Designing a minibinder against an L7/L12 domain protein from Chloroflexota

The binder covers a mostly helical surface of its target, a ribosomal protein L7/L12 C-terminal domain-containing protein from Chloroflexota. On this surface, aliphatic side chains lie among arginines and lysines. All structures and outcomes described here are computed, and none has been checked by experiment.

Target sequence: MPAPQSLSCPNCNAALDYAGEQSVIRCEYCGSSVVVPESVRPTAPKPDPLVSDPTLSEVAALFRAGKRVQATILYREITGAGLKEAKLALDRFAAGEPLRRPNRMGG

Starting binder, 88 residues: SDEVVDKLADKVMKRVEKVVDEDPDADEEKKFKVFKKALKDALDEIADSAGSEDDRKELVEKFLDEMSDFFDFIGLLSIFKRVVKELM

Predicted structure:
Amino acid sequence: MPAPQSLSCPNCNAALDYAGEQSVIRCEYCGSSVVVPESVRPTAPKPDPLVSDPTLSEVAALFRAGKRVQATILYREITGAGLKEAKLALDRFAAGEPLRRPNRMGG
Amino acid sequence: SDEVVDKLADKVMKRVEKVVDEDPDADEEKKFKVFKKALKDALDEIADSAGSEDDRKELVEKFLDEMSDFFDFIGLLSIFKRVVKELM
């Protein structure tokens, strides 16, 4: 196996040479265009298993890095939440619960 | 009045960010000075914009309650209480 992030052509199953820049490459064996999944790109964001809402992924990353002030600011900017709601969401996230937007009262 | 409090809270949080998240080596006295300046400026804006003494008092109470929750959340409530005691 040439690399841990190997890519295979979905048409012919050939191992493909990937340079890490292209979003689409051409299979040299069958000529098919192959979309490179973001999971094999070196710059692809790493999903947090407690974050299902992708708009909150940066909030989670900031909080995990210990940047509570930045996480709080960004959470409120994205969600429109008050400080109490932001604190509650991030405290629950710290306790192992999923990071969520604020409660819906009318929902 | 809630939009005034939220706007001022955001201004304070952005200034606090610079000495908490962006400068992890800041000691407590540096944090105190930054928090004091940020909170003083916000309280001065309330004083300048309030239409009455009762209005000012209500805005100050709401603002300080919201800031108390914030500083408690980031683990710096003791410095916040020190600042409020000096400003009030």
């Amino acid at each position: 196996m040439p690399a841990p992030q190997s890519l295979s052509c979905p048409n012919c199953n050939a191992a493909l040479d990937y340079a890490g820049e292209q979003s689409v490459i051409r299979c040299e064996y069958c000529g098919s265009s192959v979309v490179v999944p973001e999971s094999v790109r070196p710059t692809a964001p790493k999903p947090d298993p407690l974050v299902s809402d992708p708009t909150l992924s940066e909030v989670a990353a900031l909080f995990r890095a210990g940047k509570r002030v930045q996480a709080t600011i960004l959470y409120r900017e994205i969600t429109g939440a008050g400080l109490k709601e932001a604190k509650l969401a991030l405290d629950r996230f710290a306790a192992g619960e999923p990071l969520r937007r604020p409660n819906r009262m009318g929902g | 009045s809630d939009e005034v409090v939220d706007k001022l809270a955001d201004k304070v949080m952005k200034r606090v960010e610079k000495v908490v998240d962006e400068d992890p080596d800041a000691d407590e006295e540096k944090k105190f000075k930054v928090f004091k300046k940020a909170l003083k400026d916000a309280l001065d804006e309330i004083a300048d914009s309030a239409g009455s003494e009762d209005d000012r008092k209500e805005l100050v109470e709401k603002f300080l309650d919201e800031m108390s929750d914030f500083f408690d959340f980031i683990g710096l409530l003791s410095i916040f209480k020190r600042v409020v005691k000096e400003l009030m």

At the start, binder helix 1 runs across the target's Val69, Gln70 and Ile73, with binder Asp6 and Asp10 forming salt bridges to target Arg76. Helix 3 meets the target's Arg68, Val69, Leu83 and the stretch around Lys87. Each candidate is made from the best design so far, called the current lead, and compared with it. Edited positions always belong to the binder.

Candidate 1. The predicted outcome of Met13→Leu is a more stable complex with the target. In helix 1, Met13 lies against the target's Ile73, Arg76 and Leu83. Leucine keeps Ile73 and Leu83, gives up Arg76 and adds Val69 and Thr72, while binder Phe70 also reaches Thr72. A branched, less flexible hydrophobic side chain probably fits this largely nonpolar patch more snugly. The edit is carried forward, and this candidate becomes the current lead.

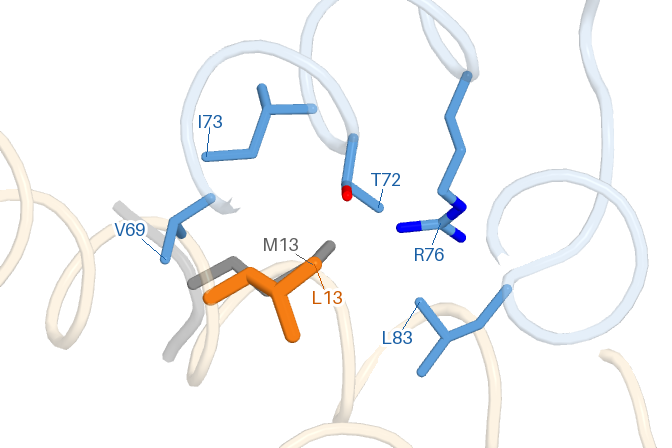
Met13→Leu, with the old side chain in gray, the new one in orange and target residues Val69, Thr72, Ile73, Arg76 and Leu83 in blue. In every panel, a dashed line is a polar contact in that particular model; only those that persist from model to model count as bonds in the text.

Candidate 2. With Leu13→Lys in place, the target is predicted to be engaged far worse than by the current lead. Leucine sits among the target's Val69, Thr72, Ile73 and Leu83, whereas the lysine variant cannot be placed reliably on the target. The likely cause is the cost of burying a positive charge among nonpolar groups, close to target Arg76. Leu13 stays.

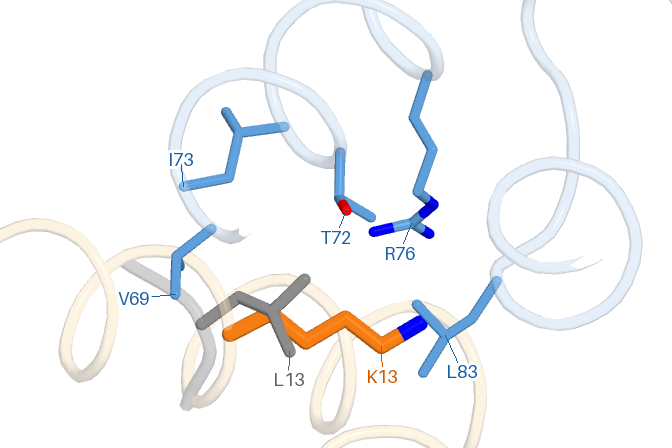
Leu13→Lys, overlaid on the earlier design's pose, with target Val69, Thr72, Ile73, Arg76 and Leu83.

Candidate 3. Leu13→Lys and Glu22→Val, placed together in the current lead, seem highly unfavorable to predicted binding. Glu22, also in helix 1, only grazes target Gln70, and the variant again has no dependable binding mode. Lys13 alone is enough to produce such a result, so little can be said about valine except that it brings no rescue. Neither edit is kept.

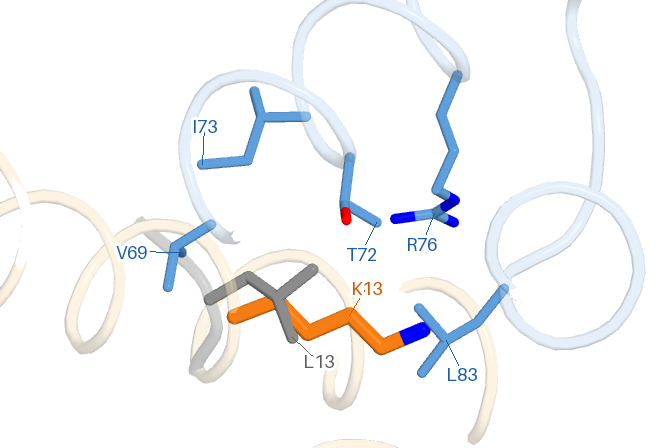
Leu13→Lys, superimposed on the earlier design's pose, beside target Val69, Thr72, Ile73, Arg76 and Leu83.

Candidate 4. As for the variant with Glu17→Leu and Lys31→Arg, it is predicted to bind the target better. Leu17 in helix 1 covers the same target residues as the glutamate: Val69, Gln70 and Ile73. Position 31, in helix 2, makes no lasting target contact with either side chain. A few contacts lapse, including that of binder Leu13 with target Val69. Replacing a charge over valine and isoleucine with a hydrocarbon is a plausible source of the gain, but neither edit is tested alone. Both pass into the current lead.

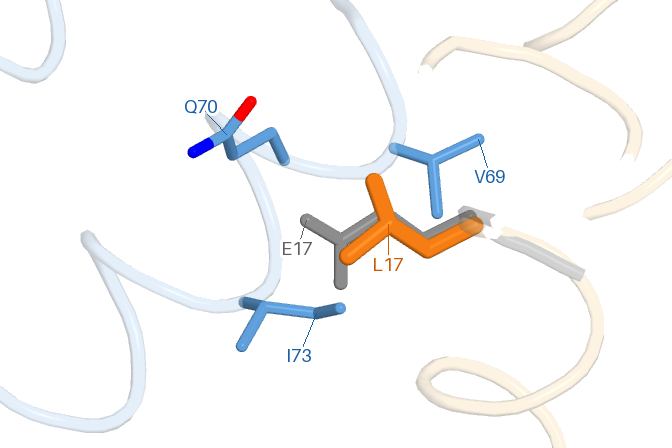
Glu17→Leu with target Val69, Gln70 and Ile73.

Candidate 5. The computed outcome of Asp69→Gly is a complex of about the same stability. In helix 3, aspartate and glycine alike only brush target Lys87, and binder Glu66 gains contact with target Lys84. Glycine tends to weaken helices, but no net cost shows here, and the aspartate side chain appears dispensable in this design. The current lead keeps Asp69.

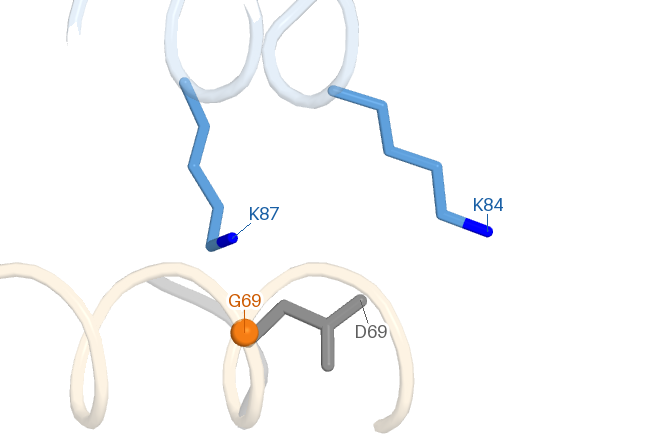
Asp69→Gly with target Lys84 and Lys87.

Candidate 6. With Glu66→Phe in place, the modelled engagement of the target is worse than with the current lead. Glu66 in helix 3 has only marginal contact with target Leu83, while the ring rests against both Leu83 and Lys84. Binder Asp6 also gains contact with target Gly82 and a hydrogen bond to the Leu83 backbone. These additions do not explain the decline, though losing a negative charge near Lys84 may contribute. The edit is dropped.

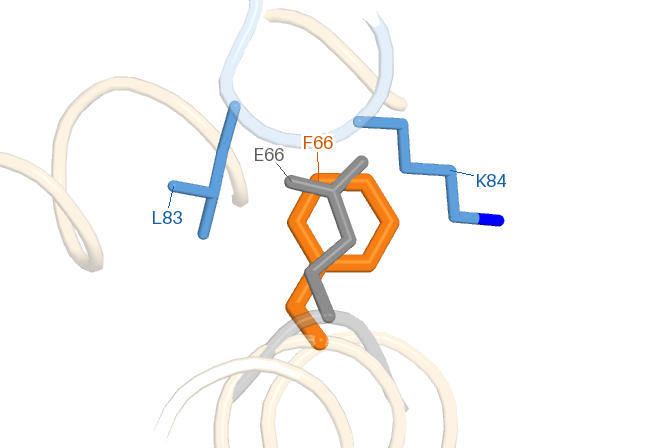
Glu66→Phe with target Leu83 and Lys84.

Candidate 7. It seems that Glu66→Asp, when placed in the current lead, is inconsequential for predicted binding. The shorter acid exchanges a glancing contact with target Leu83 for contact with Lys84, and binder Asp65 forms a salt bridge to that lysine. Taken with the phenylalanine result, this suggests that a small or flexible acid suits the position better than a bulky ring. Glu66 is retained.

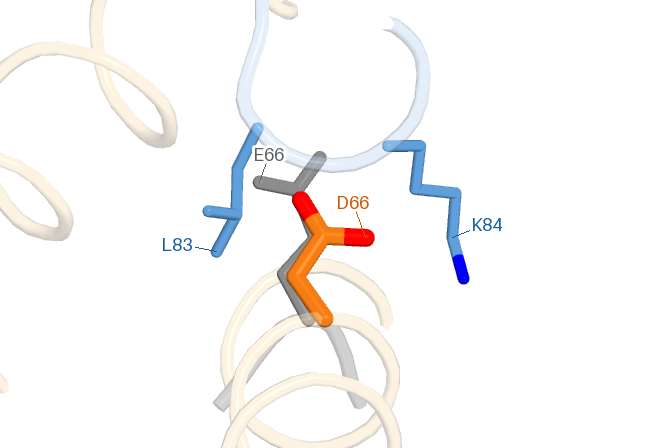
Glu66→Asp with target Leu83 and Lys84.

Candidate 8. The Asp65→Phe variant is expected to bind the target about as well as the current lead. Neither side chain at this helix 3 position holds a persistent contact with the target, which may be why so drastic a change in chemistry is tolerated. Binder Asp69 picks up a salt bridge to target Lys87, with no net benefit. The edit is not adopted.

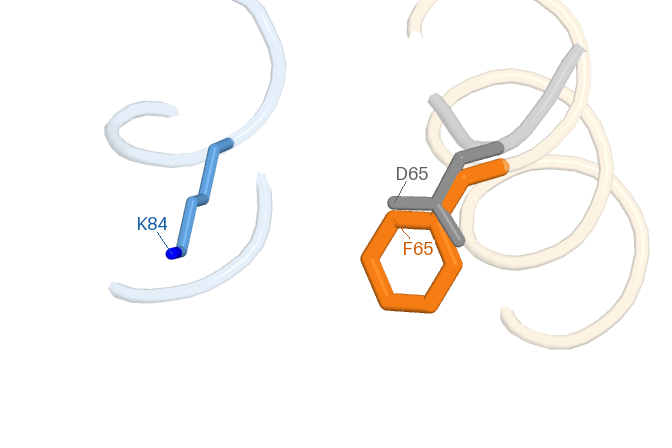
Asp65→Phe with target Lys84.

Candidate 9. The predicted outcome of Ala9→Val with Leu17→Ala is an essentially unchanged complex. In helix 1, Ala9 skims the target's Arg76 and Leu83, and valine makes fuller contact with Leu83. Ala17 holds on to target Val69 but no longer reaches Gln70 or Ile73. Meanwhile binder Leu13 regains Val69, and binder Asp21 settles against Gln70. Gains and losses may cancel, or leucine's extra bulk at position 17 may matter little; the paired edits leave this open. The current lead stands.

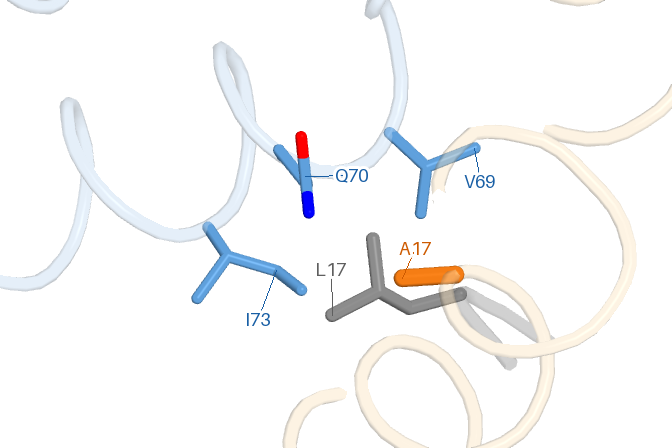
Leu17→Ala with target Val69, Gln70 and Ile73.

Candidate 10. With Met67→Lys in place, predicted engagement of the target falls far below that of the current lead. Met67 in helix 3 makes only light contact with target Leu83, yet the lysine variant finds no trustworthy pose. So slight a contact does not account for the size of the loss. Methionine may support the binder's own core, or a positive charge may be unwelcome near target Leu83 and Lys84. Met67 stays.

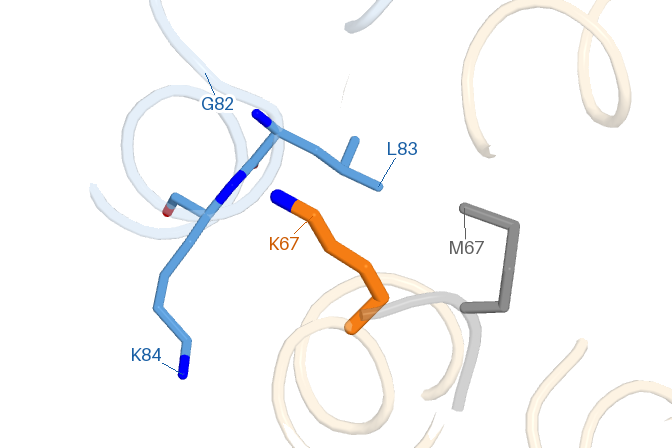
Leu13's neighbor Met67→Lys, overlaid on the earlier design's pose, with target Gly82, Leu83 and Lys84.

Candidate 11. Leu13→Tyr, when placed in the current lead, appears strongly unfavorable to predicted binding. Leucine nestles against the target's Ile73 and Leu83, and with tyrosine no convincing arrangement of the complex emerges. The rigid ring and its hydroxyl are probably too large and too polar for the space. Across methionine, leucine, lysine and tyrosine, the site seems to favor an uncharged aliphatic side chain of medium size. The edit is discarded.

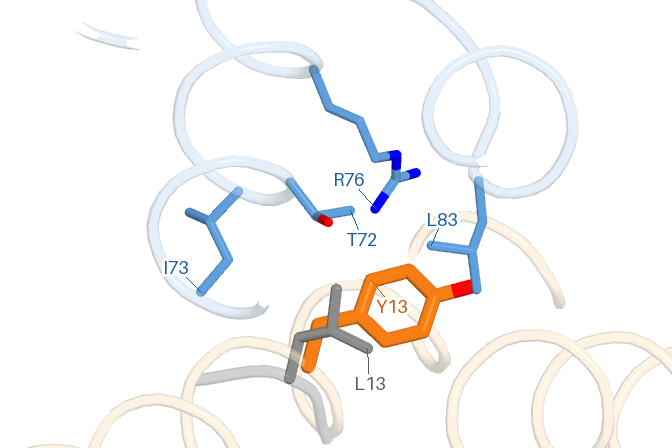
Leu13→Tyr, laid over the earlier design's pose, with target Thr72, Ile73, Arg76 and Leu83.

Candidate 12. For the variant with Asp6→Glu and Asp21→Asn, the prediction is far worse binding. Near the start of helix 1, Glu6 keeps the salt bridge to target Arg76, reaches Gly82 and hydrogen bonds to the Leu83 backbone. Farther along, Asp21 lies against target Lys67 and Val69 and hydrogen bonds to the backbone of Val69 and Gln70, whereas Asn21 has only a hydrogen bond to Gln70. Binder Val20 also loses target Val69. A carboxylate is well suited to accepting bonds from backbone NH groups, so losing that anchor is the likelier cause, although the edits are not separated. Neither is kept.

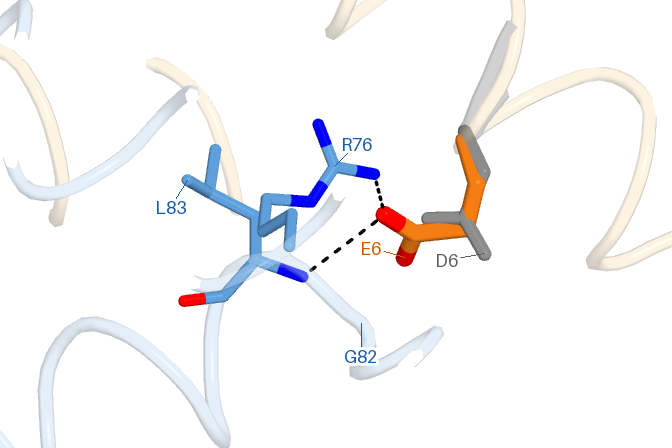
Asp6→Glu with target Arg76, Gly82 and Leu83.

Candidate 13. The modelled outcome of Asp10→Gln is a complex about as stable as before. The salt bridge from this helix 1 position to target Arg76 gives way to hydrogen bonds with Arg76 and the backbone of Ile73. Binder Lys14 also touches target Ile73 and pairs with target Glu77. These contacts may make up for the lost charge, particularly with binder Asp6 still available to Arg76. The current lead keeps Asp10.

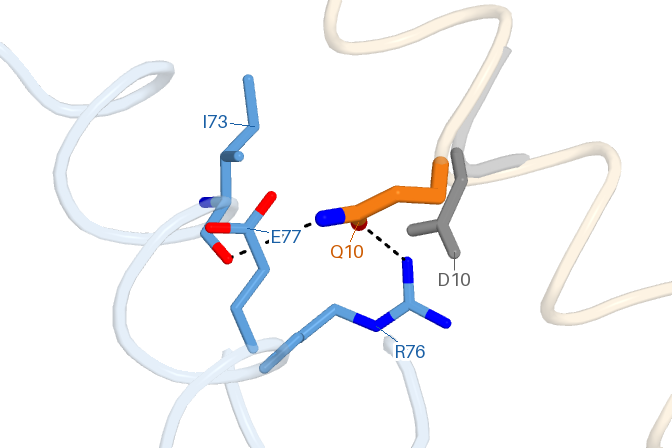
Asp10→Gln with target Ile73, Arg76 and Glu77.

Candidate 14. With Leu17→Ala and Phe73→Met in place, the target is predicted to be engaged far worse than by the current lead. Ala17 again touches only target Val69. In helix 3, Phe73 spreads over the target's Arg68, Lys87, Leu90 and Asp91, while methionine retains just Lys87 and the backbone hydrogen bond to Arg68. Ala17 is tolerated alongside Val9 in candidate 9, which casts suspicion on methionine, but thinning the packing on both helices at once could also be responsible. Both edits are set aside.

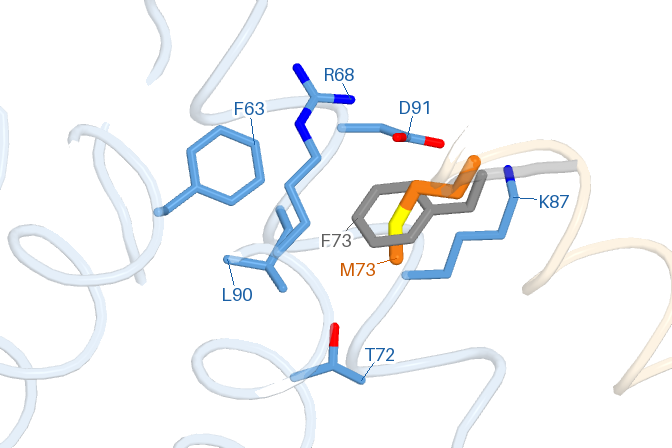
Phe73→Met with target Phe63, Arg68, Thr72, Lys87, Leu90 and Asp91.

Candidate 15. It seems that Phe73→Leu, when placed in the current lead, is favorable to predicted binding. Leucine keeps the backbone hydrogen bond to target Arg68 and the contacts with Lys87 and Leu90. It gives up the ring's packing against Arg68 and Asp91 and reaches Thr72 instead. Binder Glu66 and Asp72 come to rest against target Leu83 and Lys87, respectively. The compact, branched side chain may let helix 3 seat more closely. This candidate becomes the current lead.

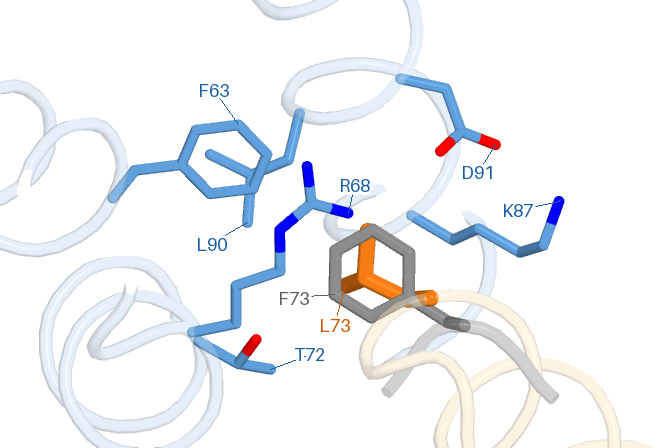
Phe73→Leu with target Phe63, Arg68, Thr72, Lys87, Leu90 and Asp91.

Candidate 16. As for the Leu73→Met variant, it is expected to bind the target worse. Methionine preserves the backbone hydrogen bond to target Arg68 and still meets Lys87 and Leu90, but it loses Thr72. The salt bridge between binder Asp72 and target Lys87 also disappears. Of the side chains tried here, only leucine reaches Thr72, so shape probably matters in addition to hydrophobicity. Leu73 stays.

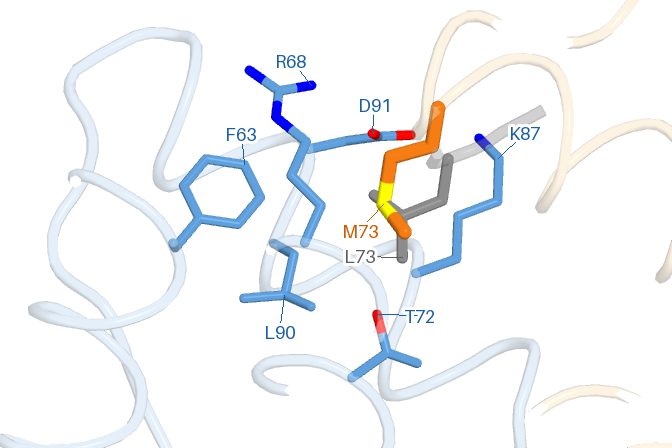
Leu73→Met with target Phe63, Arg68, Thr72, Lys87, Leu90 and Asp91.

The best design overall is candidate 15, which carries Met13→Leu, Glu17→Leu, Lys31→Arg and Phe73→Leu. It is predicted to bind far better than the starting design, and its interface is modelled with confidence.

Final sequence: SDEVVDKLADKVLKRVLKVVDEDPDADEEKRFKVFKKALKDALDEIADSAGSEDDRKELVEKFLDEMSDFFDLIGLLSIFKRVVKELM

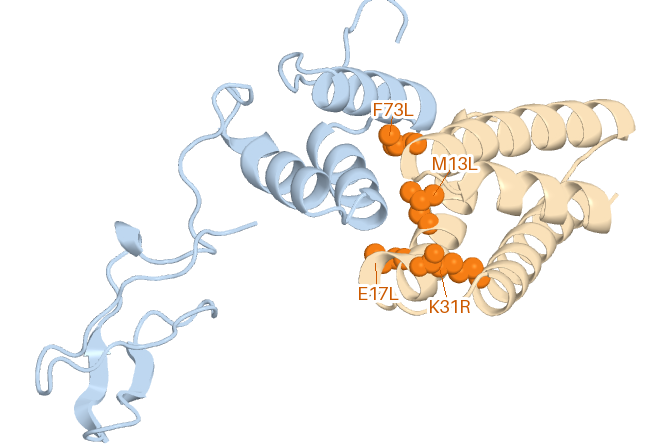
The whole final complex, with the target in pale blue, the binder in pale orange and the side chains that differ from the start as orange spheres.

For this target, the predictions favor an aliphatic center with acidic edges. Leucine is preferred at binder position 13, against target Ile73 and Leu83, and at position 73, against Thr72, Lys87 and Leu90. A nonpolar residue also appears suitable at position 17, though the evidence comes from paired edits. Binder Val20, Phe70 and Ile74 complete the cover over target Val69.

Around this center, the predictions favor keeping binder Asp21 against the backbone of target Val69 and Gln70, and acidic or polar partners for target Arg76 at positions 6 and 10. The acids of helix 3 face target Lys84 and Lys87, although those at 65 and 69 prove individually replaceable in the design where they are tried. The changes to avoid, by prediction, are lysine at 13 or 67, tyrosine at 13, phenylalanine at 66, methionine at 73, and the combination of Glu6 with Asn21.